Mutations in a minibinder designed against a ComF family protein

The target was a ComF family protein from Schwartzia succinivorans.

Target sequence: MNLLSGVLDFLFPPRCPICSAYVSERGGWCKECLRSASDTRRLPMDVETISVLDEVWALGKYHDGLRPLLVPLKFHGKRDRLPYLHTFLESTGNRNVNILMQVSTAVPVPLHEEREKARGFNQTELIFREWALSKGMSWQRALVRSRSTTPQFGLGADERIKNLSGAFCLSECADVRGKCLLLVDDICTTGTTLRECAKVLRKGGAEKIFGLVLSSDRS

Starting binder sequence: SEEAEALFQEMVDIFLYDGSEEALDEFEAAADRYLDASGADDLTADDAVDHFVRNEDDPDSFVDVAQ

Predicted starting complex, target first:
């Protein structure tokens, strides 16, 4: 194999992403930390959101869980944490058997276009695509951010909500009519982004839309 | 203040457009200065990091938290 790869593994052996204990391969977690980071649950959503999303589920915790993986990925675009996220998703993502039996197509929440250009990827796609394919789903980048919602200092909450409303549209090649969709994202807080994406997918004719995120705040 | 506005814009610019390995450190430094300029004594740079990571579509809402 690659001599450089062997030297790097010797100098920087893989560690659990939470407790730093040595692990046997890159992407491994110690058993206790993987279990502790897992928190598969249905998220409560407001009436407006449940009118367009059938259910939303989170798989893990942010604090005491996925924060050490998500911060570097979202700030630095560091992909070296991806194997740990893939292991987490494989361990936890199969628990929603009823949803997985219903969905045919996974759709990522799109990244802000300027951020994807600067980063070179959409982290949600890197996290979820191979897993979704392995479950028999097709993968569609069915949504695009149709306009910039560049943050501006001094905008009120109402103005920020208006900026997000209408920020998404169907991609030109989207094929969602009559389909049951799994809308995926890495983190959910208020659910506003998922709701706005789901509104667009519903207008495109989607029959059911389930949300799945890696992590959310419990409190 | 004009200083607080400039520091907040720096935080936003680093988060949205800086892909370097120094980006997180630079963001934290700008966040510390922003919080000082804003008088938000009960918040830390980690709170700003978490807010931006968790609210990627609306990082400006951190202004509301910092009050």
């Amino acid at each position: 194999m690659n001599l450089l790869s062997g030297v790097l593994d010797f100098l920087f052996p893989p560690r659990c992403p939470i407790c730093s204990a040595y692990v046997s391969e890159r992407g491994g977690w110690c058993k206790e930390c993987l279990r502790s980071a897992s928190d598969t649950r249905r998220l409560p959503m407001d009436v407006e959101t449940i009118s367009v999303l059938d259910e939303v589920w989170a798989l893990g915790k942010y604090h005491d869980g996925l924060r050490p993986l998500l911060v570097p990925l979202k700030f630095h675009g560091k992909r070296d944490r991806l194997p740990y996220l893939h292991t987490f998703l494989e361990s936890t993502g199969n628990r929603n058997v009823n949803i997985l039996m219903q969905v045919s197509t996974a759709v990522p929440v799109p990244l802000h276009e300027e951020r994807e250009k600067a980063r070179g990827f959409n982290q949600t796609e890197l996290i979820f695509r191979e897993w979704a394919l392995s479950k028999g789903m097709s993968w569609q980048r069915a949504l695009v951010r149709s306009r910039s919602t560049t943050p501006q200092f001094g905008l009120g909450a109402d103005e920020r909500i208006k900026n997000l409303s209408g920020a998404f549209c169907l991609s030109e090649c989207a094929d969602v009519r009559g389909k049951c969709l799994l809308l995926v994202d890495d983190i959910c807080t208020t659910g506003t982004t998922l709701r706005e994406c789901a509104k667009v997918l519903r207008k495109g004719g989607a029959e059911k839309i389930f949300g799945l995120v890696l992590s959310s705040d419990r409190s | 203040s004009e200083e607080a506005e400039a520091l907040f814009q720096e935080m936003v610019d680093i988060f949205l457009y800086d892909g370097s390995e120094e980006a997180l450190d630079e963001f934290e430094a700008a966040a510390d200065r922003y919080l000082d300029a804003s008088g938000a004594d009960d918040l830390t740079a980690d709170d700003a990091v978490d807010h931006f990571v968790r609210n990627e579509d609306d990082p400006d809402s951190f202004v509301d938290v910092a009050q």

All structures and outcomes described here are a model's predictions and have not been verified by measurement.

Put simply, Phe15→His with Glu21→Gln made the starting binder, which served as the reference, stick less tightly in the prediction. In helix 1, Phe15 had touched target Phe75 and Arg115, hydrogen bonding to the latter through backbone. The smaller, more polar histidine kept only Phe75. Loop position 21 grazed target His76 either way.

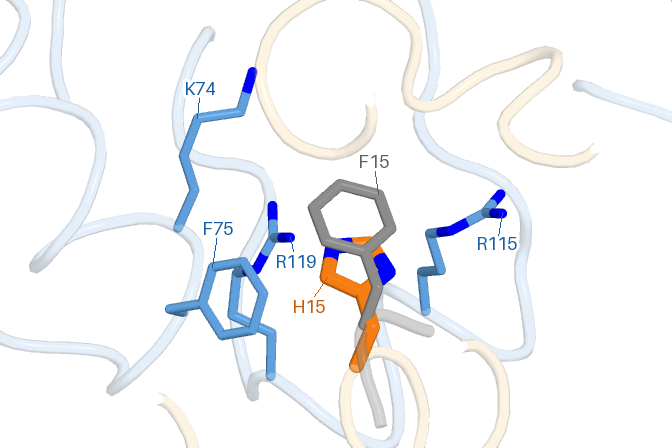
Phe15→His near target Phe75 and Arg115, with the old side chain gray, the new one orange and target residues blue. Throughout, dashed lines are the polar contacts of just the one model drawn; only those that persist from model to model count as bonds in the text.

Leu16→Phe and Asp46→Glu, when placed in the reference, shifted predicted binding favorably and were carried forward. Phe16 still rested on target Arg115 but left Pro151. In helix 3, Glu46 kept the salt bridge to target Arg67 and also packed against it, probably through its longer reach.

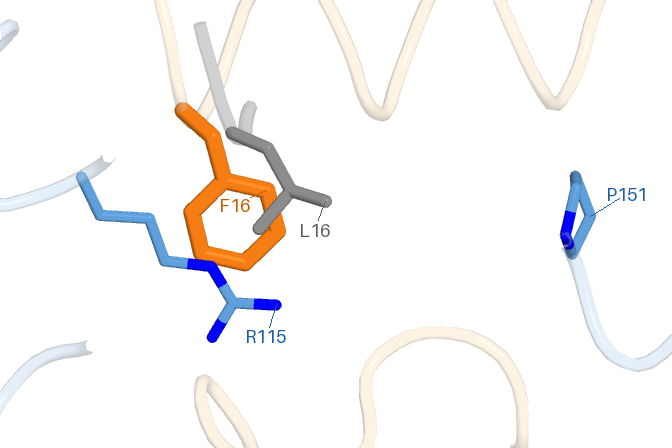
Leu16→Phe beside target Arg115 and Pro151.

In silico, the affinity of the Phe15→Val, Asp58→Glu, Asp60→Leu mutant declined sharply relative to the reference. Val15 retained target Phe75 but not Lys74. Loop residue Glu58 added hydrogen bonds to target Thr189 and Thr190. In helix 4, Leu60 gave up a hydrogen bond to the target's Gln152 backbone and lay against Leu155, Gly156 and Arg160, perhaps a poor exchange for an acid near a positive charge.

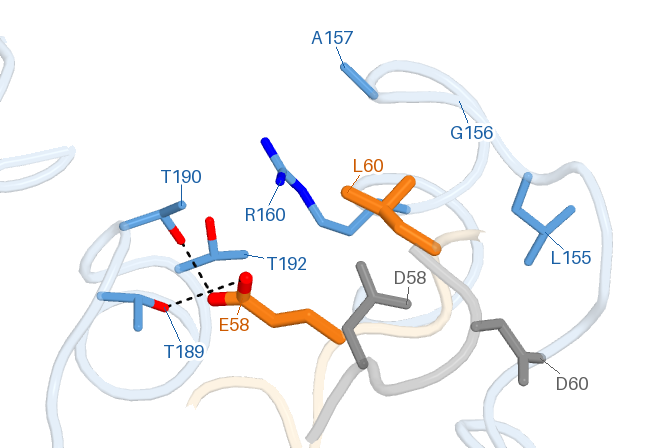
Asp58→Glu and Asp60→Leu near target Leu155, Arg160, Thr189 and Thr190.

Phe15→Trp with Ser20→Tyr appeared highly detrimental to predicted binding. Trp15 touched target Phe75 but not Lys74, and Tyr20 lost the loop serine's backbone hydrogen bond to target His76. Binder Val49 and Val53 both left target Phe75, suggesting that the added bulk disturbed this hydrophobic cluster.

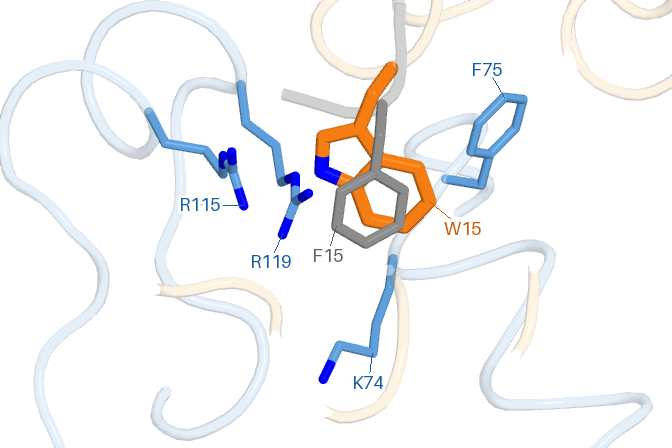
Phe15→Trp beside target Lys74, Phe75 and Arg115.

The next mutant combined Gly19→Phe, Glu21→Asp and Arg54→Gln; predicted binding was enhanced, and it became the reference. Where the loop glycine had made little contact, Phe19 lay against target His76, Arg115, Ala118 and Arg119. Asp21 preserved a salt bridge to target Lys78. Gln54, in helix 3, stayed on target Tyr62 and Ile187 but lost the Asp217 salt bridge. The newly covered surface may have outweighed that loss.

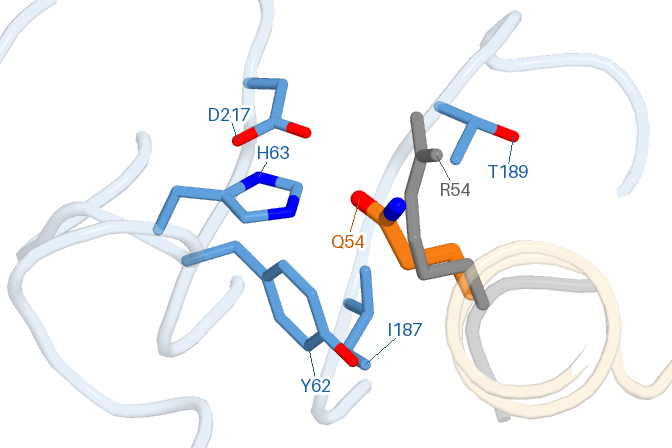
Arg54→Gln near target Tyr62, Ile187 and Asp217.

Swapping in Phe16→Leu, Phe19→Glu and Asp58→Glu gave a weaker predicted binder. Leu16 traded target His112 for Arg115. Glu19 only skimmed target Ala118 and Arg119, and Glu58 lost the salt bridge to target Arg160. A negative charge seemed not to replace the ring's packing at position 19, even beside arginine.

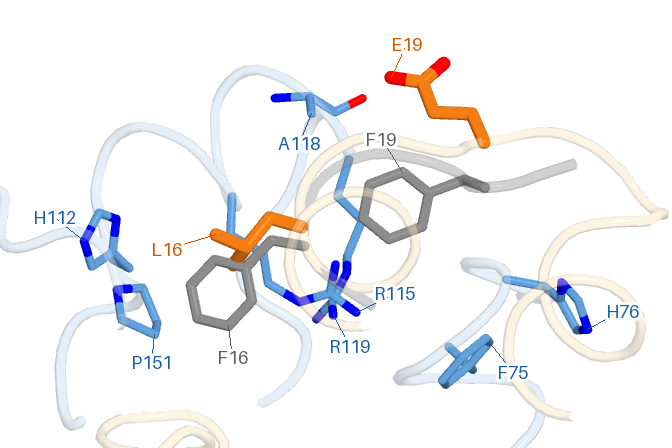
Phe19→Glu and Phe16→Leu near target His76, His112, Arg115 and Arg119.

Put simply, Val49→Phe with Asp58→Arg was predicted to stick far less tightly. No reliable pose emerged, so the new contacts were unknown. Val49, in helix 3, had fitted against target Val71 and Phe75, where a ring might crowd. Arg58 put a like charge in place of target Arg160's salt-bridge partner.

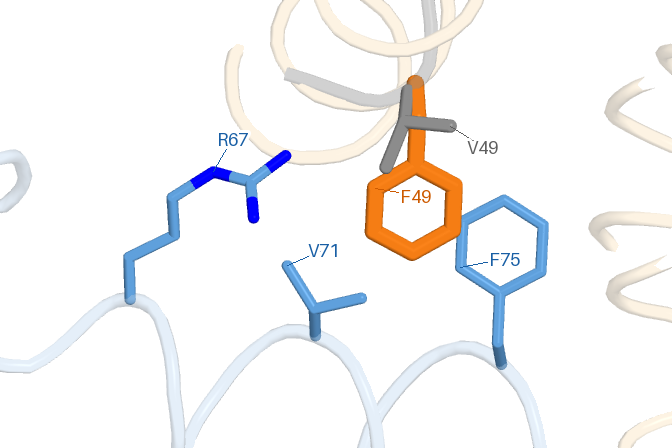
Val49→Phe, laid onto the earlier design's pose, beside target Val71 and Phe75.

Pro59→Val and Asp60→Glu, when placed in helix 4 of the reference, moved predicted binding favorably and were retained. Both positions still touched target Pro151, and Glu60 kept the hydrogen bond to the target's Gln152 backbone, so their own contacts did not explain the gain. Elsewhere, binder Val12 reached target Pro151 and binder Tyr34 reached target Phe153.

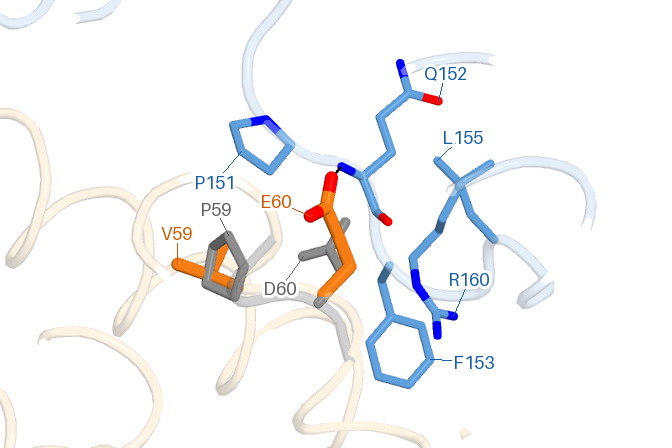
Asp60→Glu and Pro59→Val beside target Pro151 and Gln152.

In silico, the Glu5→Asp, Glu46→Leu, Val63→Ile mutant fell far below the reference in affinity. The pose shifted, and none of the new residues held a steady contact. Glu5 in helix 1 and Val63 in helix 4 had both rested on target Phe153, while neutral Leu46 could not replace the salt bridge to target Arg67.

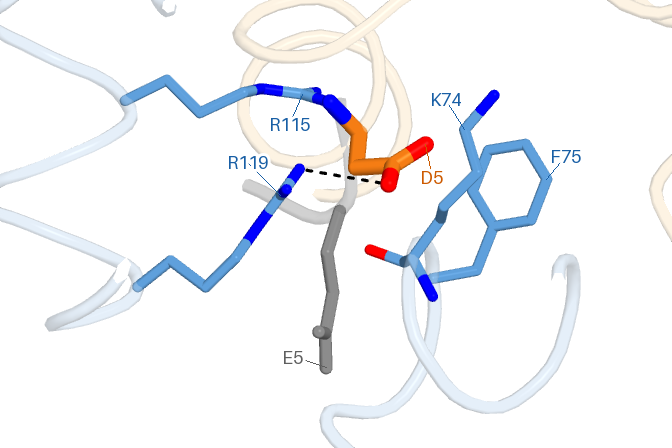
Glu5→Asp, with the old binder laid onto the new pose and target Lys74, Phe75, Arg115 and Arg119 drawn.

Phe16→Leu, Phe19→Arg and Gln54→Met together appeared very harmful to predicted binding. Leu16 lost target Pro151, whereas Met54 matched the glutamine's contacts. Arg19 merely brushed the target's His76, Ala118 and Arg119, against which the ring had packed, and may have been repelled by the nearby arginines.

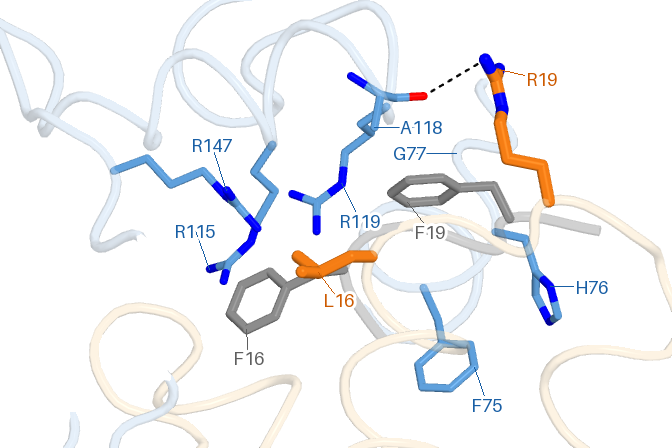
Phe19→Arg and Phe16→Leu near target His76, Arg115 and Arg119.

Another mutant carried Tyr34→Ile and Val53→Tyr; predicted binding was greatly diminished. Ile34, in helix 2, no longer held target Phe153. In helix 3, Tyr53 reached target Leu70, Ile187 and Asp186 but lost Val71, Phe75 and the backbone hydrogen bond to Lys74. The binder's loop also lost contacts with target His76, as though the larger ring had unseated it.

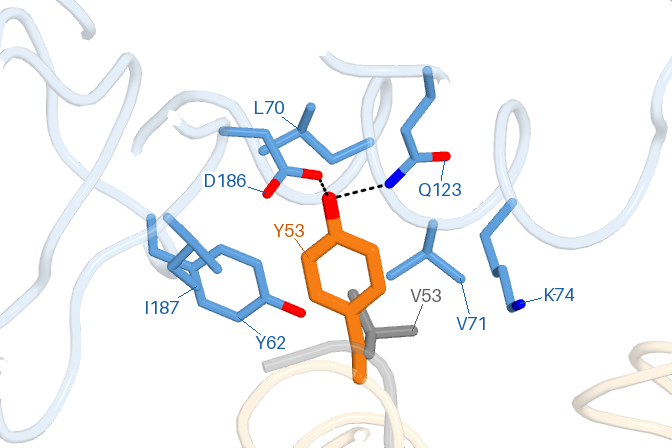
Val53→Tyr among target Tyr62, Leu70, Lys74, Asp186 and Ile187.

With Phe8→Met and Leu24→Gln swapped in, the binder ended up weaker in the prediction. Met8, in helix 1, stayed on target Phe153, although binder Glu5 and Tyr34 left it. Gln24, in helix 2, kept target Phe75 but lost Val71, plausibly because an amide suited that nonpolar patch less than leucine.

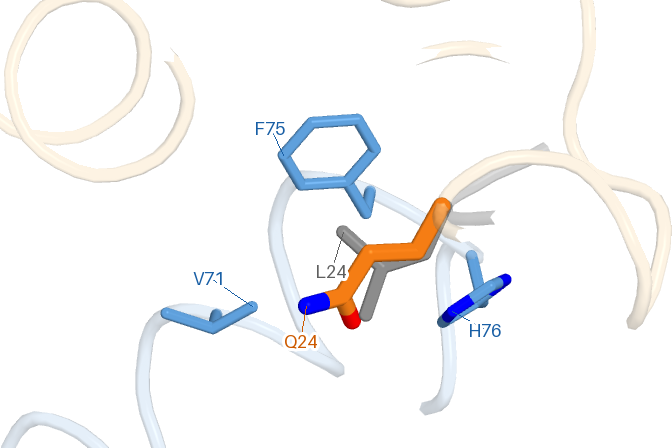
Leu24→Gln beside target Val71 and Phe75.

Put simply, Phe27→Met with Asp64→Glu loosened predicted binding considerably. Met27, in helix 2, still touched target Phe75, but without an aromatic ring. Glu64, in helix 4, lost the salt bridge to target Arg160 and only grazed Leu155, suggesting that length mattered as well as charge.

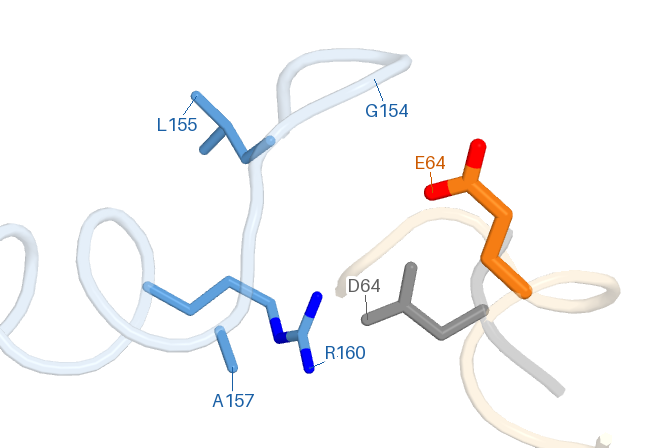
Asp64→Glu near target Leu155 and Arg160.

Phe15→Ile and Val53→Tyr, when placed in the reference, shifted predicted binding very unfavorably. Ile15 kept target Phe75 but lost Arg115. This time Tyr53 retained all the valine's contacts and added others, yet binder Phe19 and Ser20 again parted from target His76. Extra contacts at one position may thus have come at the expense of the overall fit.

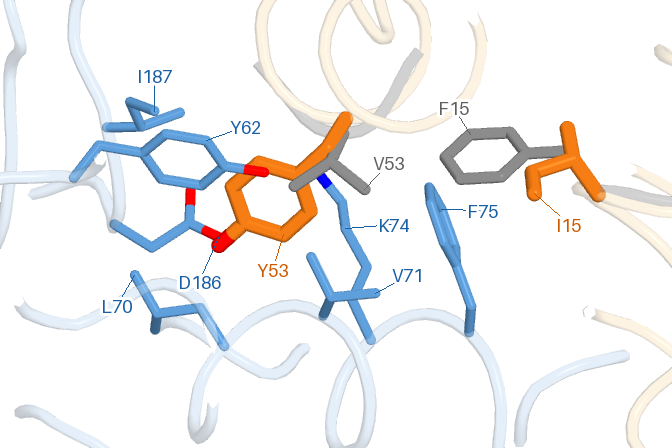
Val53→Tyr and Phe15→Ile near target Tyr62, Lys74, Phe75 and Asp186.

In silico, affinity of the Phe19→Ile, Leu24→Phe, Asp50→Glu mutant dropped steeply, and no dependable pose was found. The mutations altered the ring on target His76, the leucine on target Val71 and Phe75, and a helix 3 aspartate bonded to target Tyr62, His63 and Arg67. Any of these fits could have been disrupted.

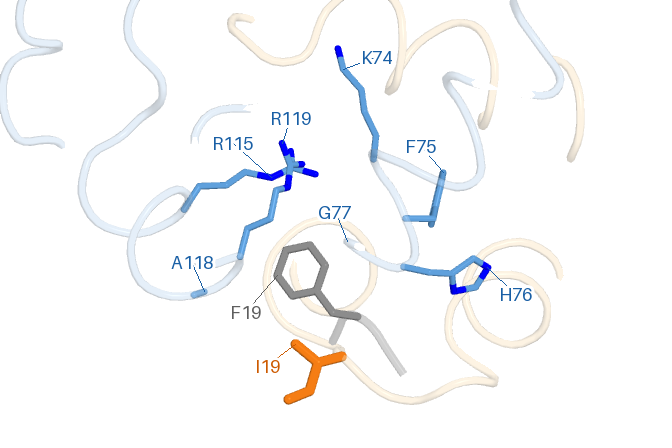
Phe19→Ile, laid onto the earlier design's pose, near target His76, Ala118 and Arg119.

Glu46→Leu with Asn55→Ile appeared strongly detrimental to predicted binding, and the pose was again uncertain. Neither hydrocarbon side chain could reproduce the polar link it replaced: Glu46's salt bridge to target Arg67, or the hydrogen bond from loop residue Asn55 to target Thr189.

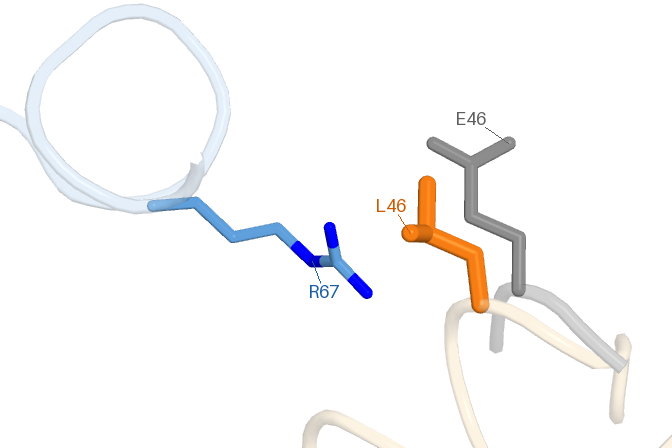
Glu46→Leu beside target Arg67.

The best design carried Leu16→Phe, Gly19→Phe, Glu21→Asp, Asp46→Glu, Arg54→Gln, Pro59→Val and Asp60→Glu. It was predicted to bind far better than the starting binder, with a confidently modelled interface.

Final binder sequence: SEEAEALFQEMVDIFFYDFSDEALDEFEAAADRYLDASGADDLTAEDAVDHFVQNEDDVESFVDVAQ

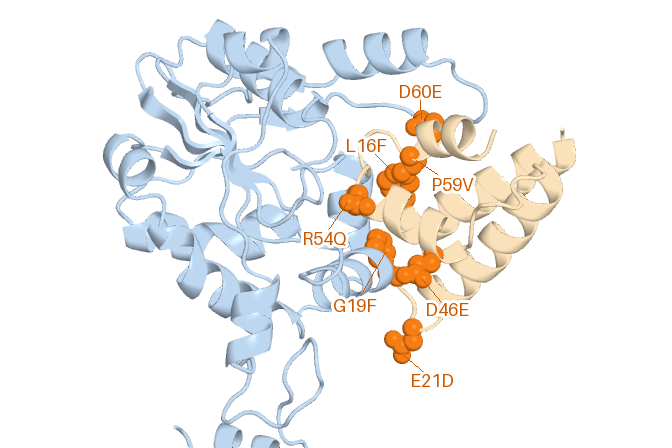
The final complex, with the target pale blue, the binder pale orange and side chains that differ from the start as orange spheres.

Because mutations were always combined, preferences at single positions remained inferences. The predictions favored a closely fitted hydrophobic cluster on target Val71 and Phe75, formed by binder Phe15, Leu24, Phe27 and the small valines at 49 and 53. They also favored phenylalanine at binder positions 16 and 19, against the target surface around His76, Arg115 and Arg119. Binder Glu5, Phe8, Val12, Tyr34, Val59 and Val63 covered target Pro151 and Phe153.

Around this packing, the predictions favored acids facing the target's basic residues: binder Asp21 at Lys78, Glu46 and Asp50 at Arg67, and Asp58 and Asp64 at Arg160. Binder Glu56 and Asp57, never varied, paired with target Lys74, Arg115, Arg119 and Arg145. Hydrogen bonds from binder Asn55 to target Thr189 and from binder Glu60 to the target's Gln152 backbone added polar anchors. The predictions argued against replacing binder Phe15, placing rings at 49 or 53, putting a charge at 19, lengthening the aspartates at 50, 58 or 64, or making 46, 55 or 60 hydrophobic.